# Mutating a nanobody against a grass 14-3-3 protein

The target is a 14-3-3 domain-containing protein from Poaceae.

Target sequence: MAAVDARVFYLKMKGDYHRYLAEFKTGAERKDAADSTLAAYQAAQDIAVKELPPTHPIRLGLALNFSVFYYEILSSPDRACSLAKQAFDEAISELDSLGEESYKDSTLIMQLLRDNLTLWTSDMQEDGGDEMRDANKPDEEQ

Starting nanobody, numbered sequentially: QVQLVESGGGLVQPGRSLRLSCAASGYTGPIPLMAWYRQAPGKQRELVASITSKGKTLYADSVKGRFTISRDNGKNTVYLQMNSLKPEDTAVYYCNVLLGEYWGQGTQVTVSS

All structures here are modeled, so every effect on binding is a prediction rather than a measurement.

## Pro32Leu

Binder Pro32, in CDR1, rests against target Ile92. Leucine here is disfavored by the calculation. The candidate has no reliable placement on the target, so contacts cannot explain the result.

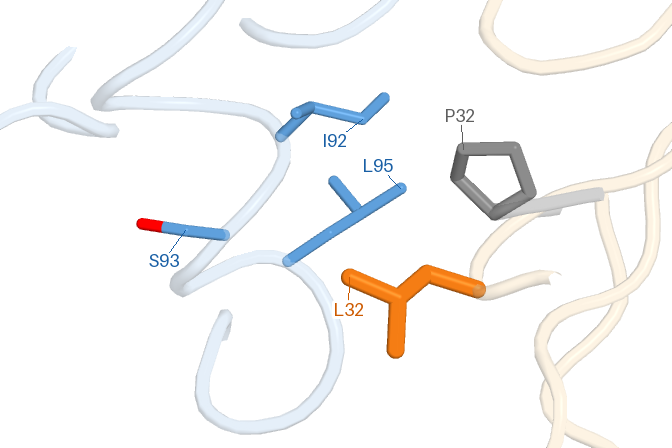
Pro32Leu, with the old side chain gray, the new one orange, and target Ile92, Ser93 and Leu95 blue. Each close-up shows one of several predicted models, with close polar atoms joined by dashes; some don't hold up in repeat predictions, and the text doesn't count them.

## Pro32Arg

Arginine replaces the same proline beside target Ile92. Predicted binding is about unchanged, and the starting design remains the running best. Arg32 keeps the Ile92 contact as the binder shifts, suggesting that proline is not essential.

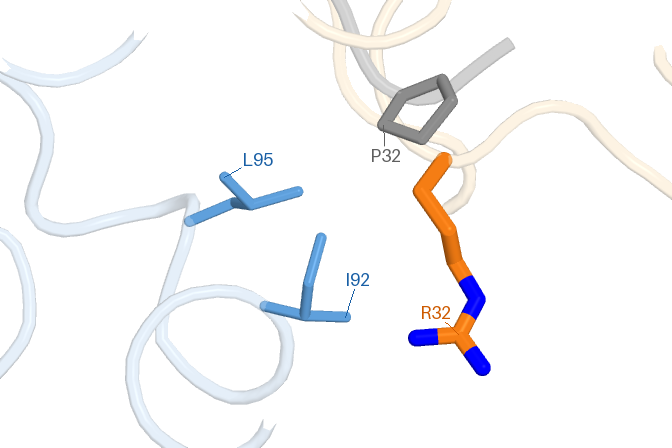
Pro32Arg beside target Ile92 and Leu95.

## Glu101Leu

In CDR3, binder Glu101 forms a salt bridge with target Arg114. The leucine candidate outperforms in silico and becomes the running best. Leu101 lies against target Gln111, and the binder shifts, bringing its Leu33 and Tyr37 onto target Tyr103 while losing hydrogen bonds from its Ser50 and Lys56. The new packing may outweigh the lost polar contacts.

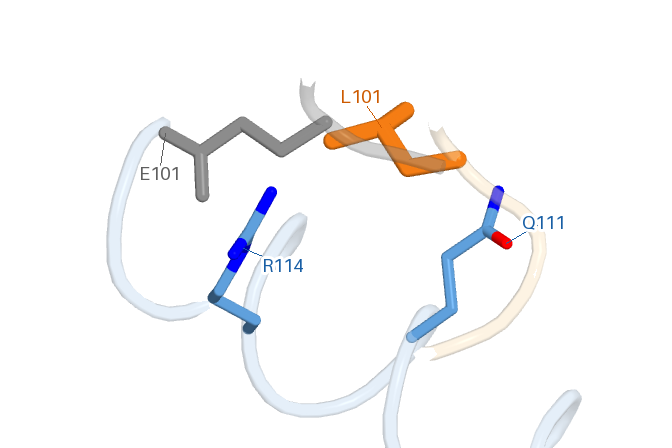
Glu101Leu with target Gln111 and Arg114.

## Leu99Asn

Binder Leu99, in CDR3, now touches target Gln111. Asparagine brings a large predicted loss and no dependable binding mode. A polar amide is probably costly to bury where leucine sits.

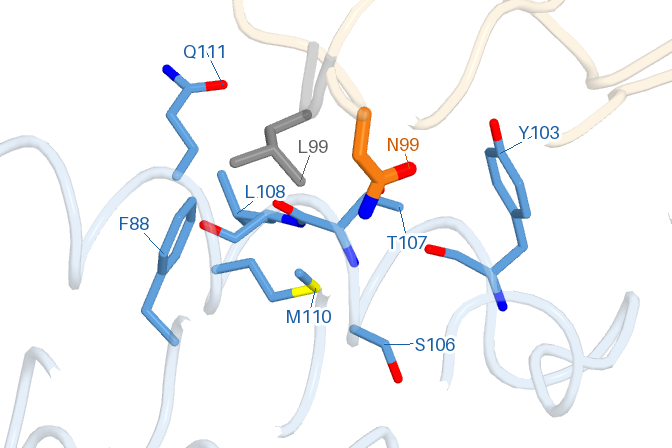
Leu99Asn overlaid on the earlier pose, near target Phe88, Thr107, Met110 and Gln111.

## Pro32Glu, Thr52Val and Leu101Trp

Binder Pro32 contacts target Ile92, and binder Leu101 meets target Gln111. In CDR2, Thr52 touches target Leu95 and hydrogen-bonds to Asp96. Mutating them together is strongly disfavored by the calculation. The complex is uncertain, and the effects of added charge, lost hydroxyl and extra bulk cannot be separated.

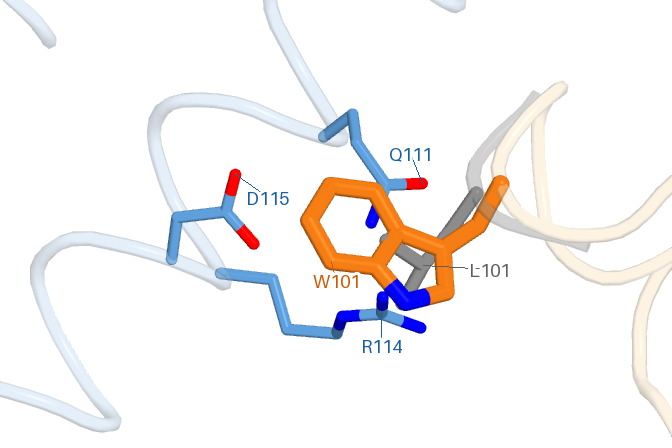
Leu101Trp with target Gln111, Arg114 and Asp115.

## Ala35Ile

Ala35, in the binder's CDR1, sits against target Tyr103. With isoleucine, the candidate is expected to be a much weaker binder. No convincing fit emerges, perhaps because the branched side chain crowds the tyrosine ring.

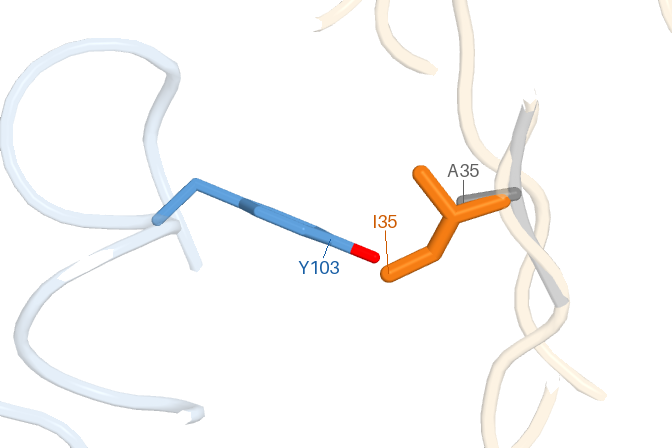
Ala35Ile overlaid on the earlier pose, beside target Tyr103.

## Ser50Val

Binder Ser50 touches target Tyr103 from CDR2. Valine underperforms badly in silico, leaving the binder's position unresolved. The site may need serine's small size, its hydroxyl, or both.

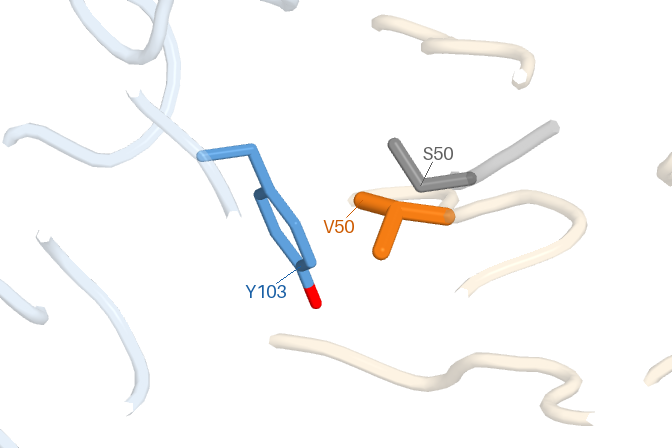
Ser50Val next to target Tyr103.

## Leu58Ala

Binder Leu58, in CDR2, covers target Gly99 and Glu100, where a loop meets a helix. Trimming it to alanine causes a large predicted loss. The model finds no trustworthy arrangement, plausibly because a methyl group cannot reach that surface.

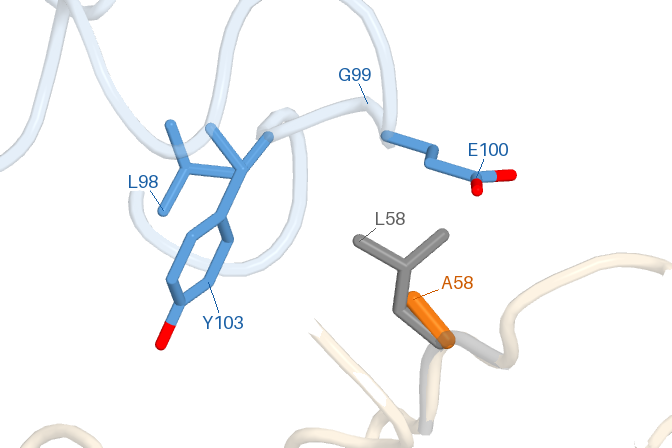
Leu58Ala overlaid on the earlier pose, near target Gly99, Glu100 and Tyr103.

## Leu58Lys, Leu99Phe and Leu101Glu

Of these binder leucines, Leu58 contacts target Gly99 and Glu100, while Leu99 and Leu101 contact target Gln111. The calculation strongly disfavors the combination and cannot place it reliably. Restoring Glu101 undoes an earlier predicted gain, but its share of this loss is unknown.

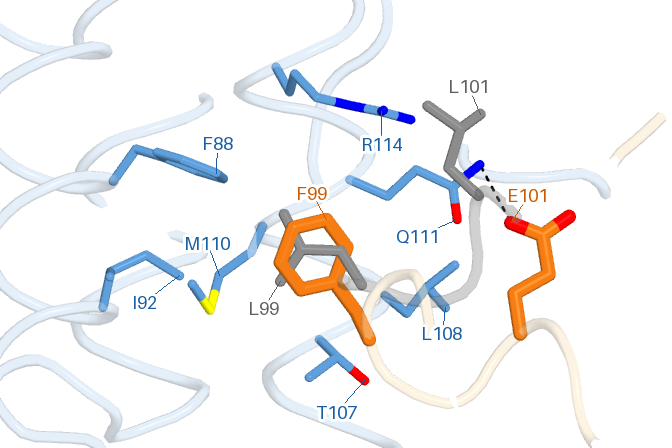
Leu99Phe and Leu101Glu near target Phe88, Met110, Gln111 and Arg114.

## Pro32Arg, Lys56Phe and Leu99Ala

Binder Pro32, Lys56 (CDR2) and Leu99 touch target Ile92, Asp96 and Gln111, respectively. This candidate is expected to be a far weaker binder, and its docking is uncertain. Arg32 alone is tolerated in the starting design, so suspicion falls on the other two mutations without singling out either.

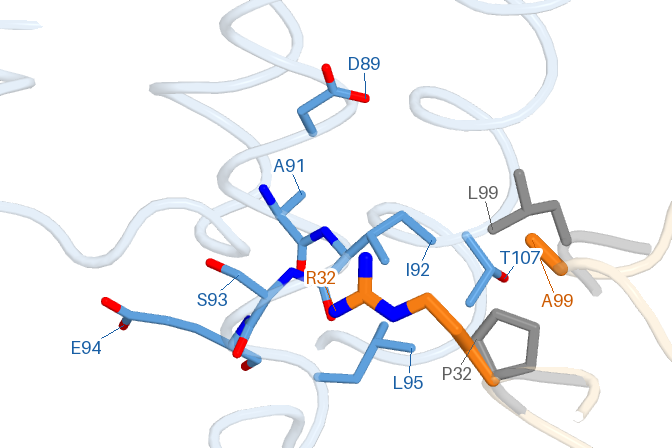
Leu99Ala and Pro32Arg overlaid on the earlier pose, near target Ile92, Leu95 and Thr107.

## Leu33Ile

In CDR1, binder Leu33 lies against target Leu95 and Tyr103. Isoleucine yields a predicted gain and joins Leu101 in the running best. It keeps both partners while the binder resettles, with framework Tyr37 now hydrogen-bonding to target Gln111 and binder Ser50 to target Tyr103. Branching closer to the backbone may seat the binder better for these bonds.

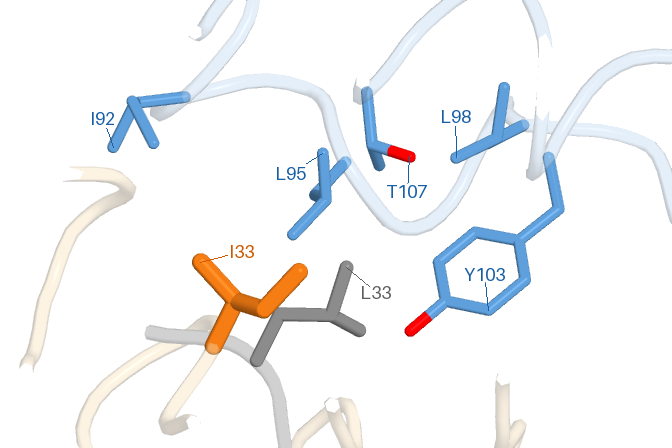
Leu33Ile among target Ile92, Leu95 and Tyr103.

## Lys56Phe

Binder Lys56 now hydrogen-bonds to the backbone of target Leu98 and leans on target Tyr103. Phenylalanine underperforms in silico. Its ring lies on target Gly99 and Glu100 instead, and binder Pro32 loses target Ile92. A new hydrogen bond from binder Ser53 to target Asp96 apparently does not compensate.

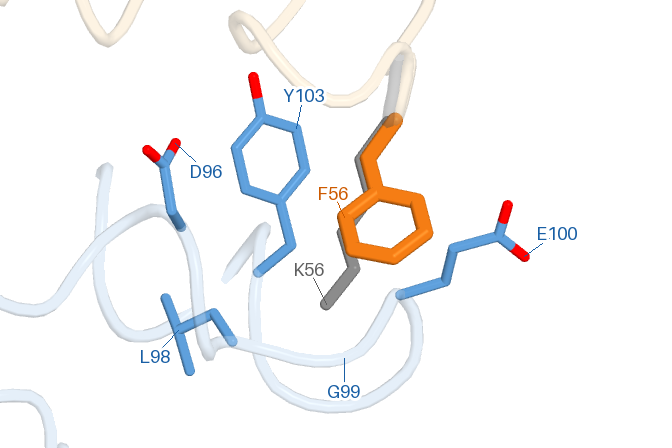
Lys56Phe with target Leu98, Gly99, Glu100 and Tyr103.

## Gly100Leu

Binder Gly100, in CDR3, only grazes target Gln111 and Arg114. The predicted loss with leucine is large. The new side chain merely brushes Gln111, while the binder moves and loses the hydrogen bonds from its Tyr37 and Ser50. Glycine may allow a loop shape that leucine cannot adopt.

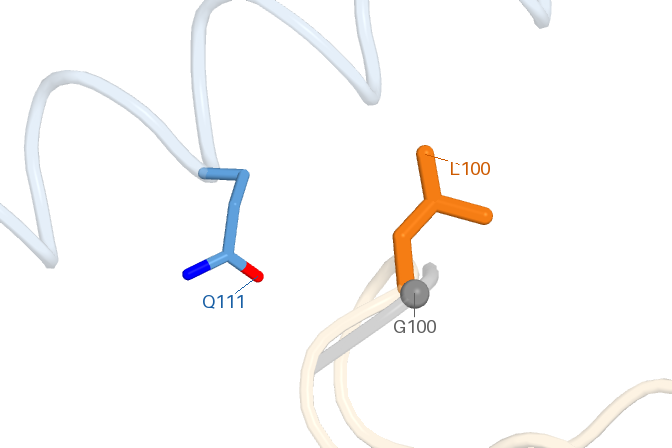
Gly100Leu near target Gln111, with the old binder overlaid on the new pose.

## Pro32Tyr, Thr57Ser and Gly100Glu

Binder Pro32 rests on target Ile92, Thr57 in CDR2 skims target Tyr103, and binder Gly100 hardly reaches target Gln111 and Arg114. The triple mutation is heavily disfavored by the calculation, with no credible complex. Losing glycine could again matter, though this candidate does not isolate it.

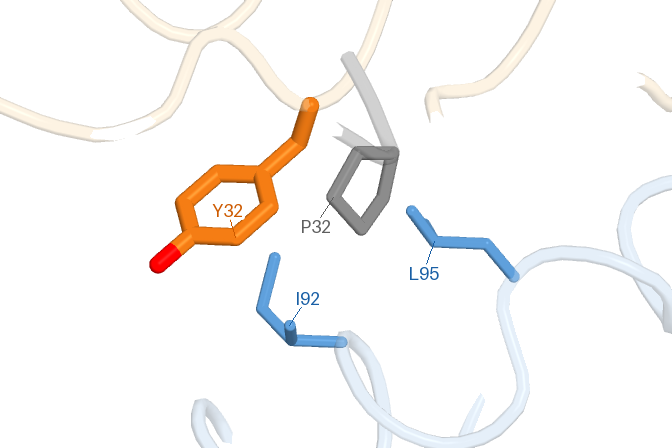
Pro32Tyr beside target Ile92 and Leu95.

## Ile33Gln

Binder Ile33 spans target Leu95 and Tyr103. Glutamine is expected to make a much weaker binder, and the model settles on no clear orientation. Since leucine and isoleucine both fit here, the patch probably needs a hydrophobic partner.

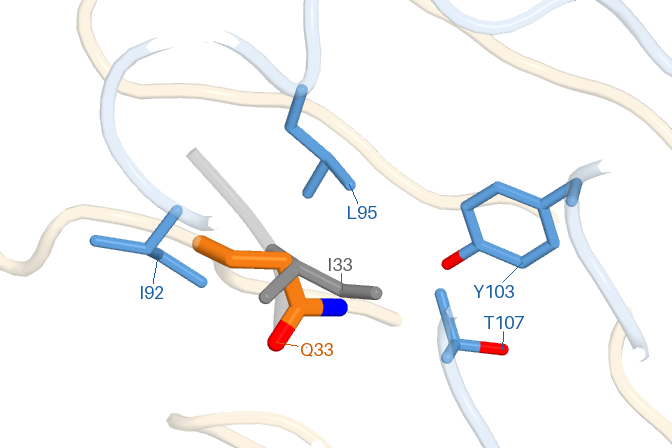
Ile33Gln among target Ile92, Leu95, Tyr103 and Thr107.

## Leu98Asn

The binder's own Leu98, in CDR3, contacts target Ile92. Asparagine is favored by the calculation and is carried forward. It still touches Ile92, while binder Leu99 loses target Phe88. These contacts do not explain the improvement.

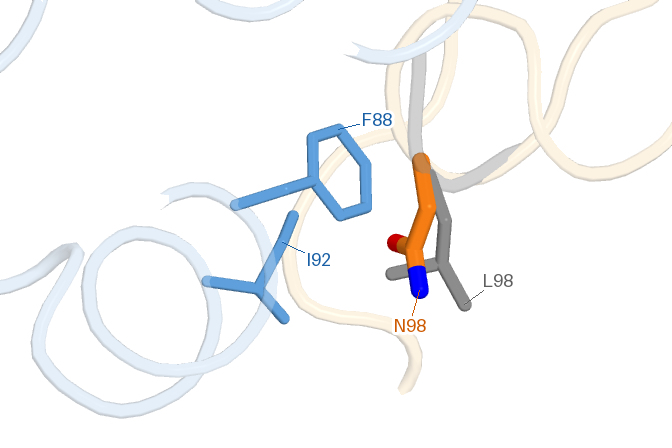
Leu98Asn with target Phe88 and Ile92.

## Thr52Ile, Lys56Met and Leu99Ile

Binder Thr52 and Lys56 both touch target Tyr103, and Lys56 hydrogen-bonds to it and to the backbone of target Leu98. Binder Leu99 rests on target Thr107 and Met110. Together the mutations outperform in silico, giving a new running best.

Binder Ile52 reaches target Leu95 as well as Tyr103, Met56 covers target Gly99, Glu100 and Tyr103, and Ile99 adds target Phe88 and Gln111. New hydrogen bonds link the backbone of binder Ser50 and Ile51 to target Tyr103, and binder Ser53 to target Asp96. Broader nonpolar packing likely helps, but no single mutation can be credited.

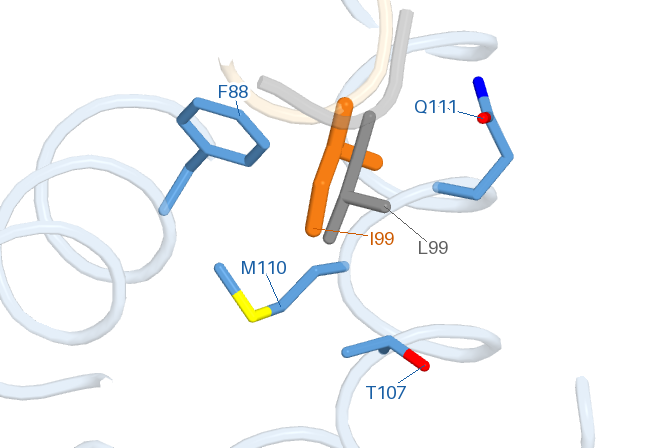
Leu99Ile with target Phe88, Thr107, Met110 and Gln111.

## Pro32Asp, Ser53Thr and Lys54Gln

Binder Pro32 now contacts target Ile92 and Leu95. In CDR2, Ser53 and Lys54 hydrogen-bond to target Asp96, and Lys54 also bonds to the backbone of target Leu98. The candidate shows a large predicted loss. Asp32 scarcely meets the hydrophobic pair, Thr53 has no lasting contact, and Gln54 touches Asp96 without the hydrogen bonds. Poorer packing and lost polar bonds may both contribute.

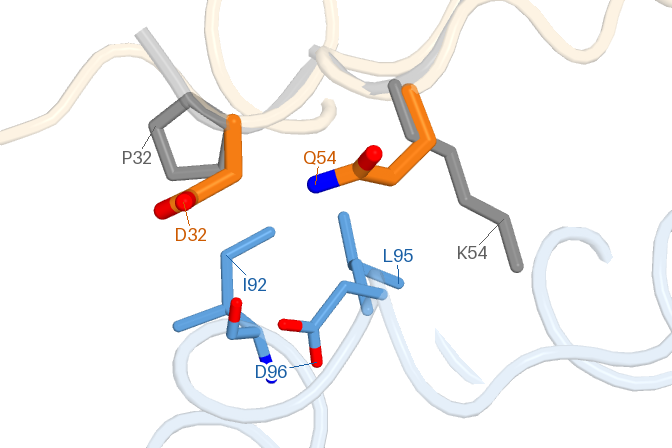
Lys54Gln and Pro32Asp near target Ile92, Leu95 and Asp96, with the old binder overlaid on the new pose.

## The resulting design

The overall best carries Leu33Ile, Thr52Ile, Lys56Met, Leu98Asn, Leu99Ile and Glu101Leu. It is expected to be a far stronger binder than the start, and its interface is modeled with confidence.

Final sequence: QVQLVESGGGLVQPGRSLRLSCAASGYTGPIPIMAWYRQAPGKQRELVASIISKGMTLYADSVKGRFTISRDNGKNTVYLQMNSLKPEDTAVYYCNVNIGLYWGQGTQVTVSS

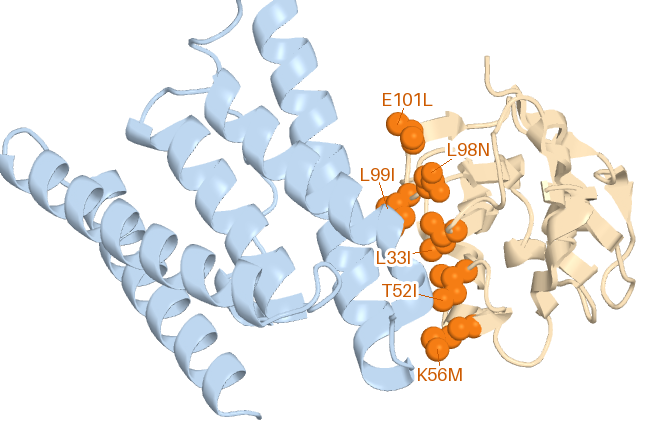
The final complex, with the target pale blue, the binder pale orange and the mutated side chains as orange spheres.

## What the predictions favor

The predictions favor aliphatic side chains around target Leu95 and Tyr103, supplied by binder Ile33, Ile52, Met56 and Leu58, with small Ala35 and Ser50 retained nearby. Binder Ile99 covers target Phe88, Thr107, Met110 and Gln111. Support for Ile52, Met56 and Ile99 comes only as a group.

Hydrogen bonds complete the modeled interface: binder Tyr37 to target Gln111, Ser50 to target Tyr103, and Ser53 and Lys54 to target Asp96. In CDR3, the calculation prefers asparagine to leucine at 98, glycine to leucine at 100, and leucine to a salt-bridging glutamate at 101.

On the binder, the predictions argue against polar amides at 33 and 99, larger branched residues at 35 and 50, shortening Leu58, leucine at 32 and phenylalanine at 56.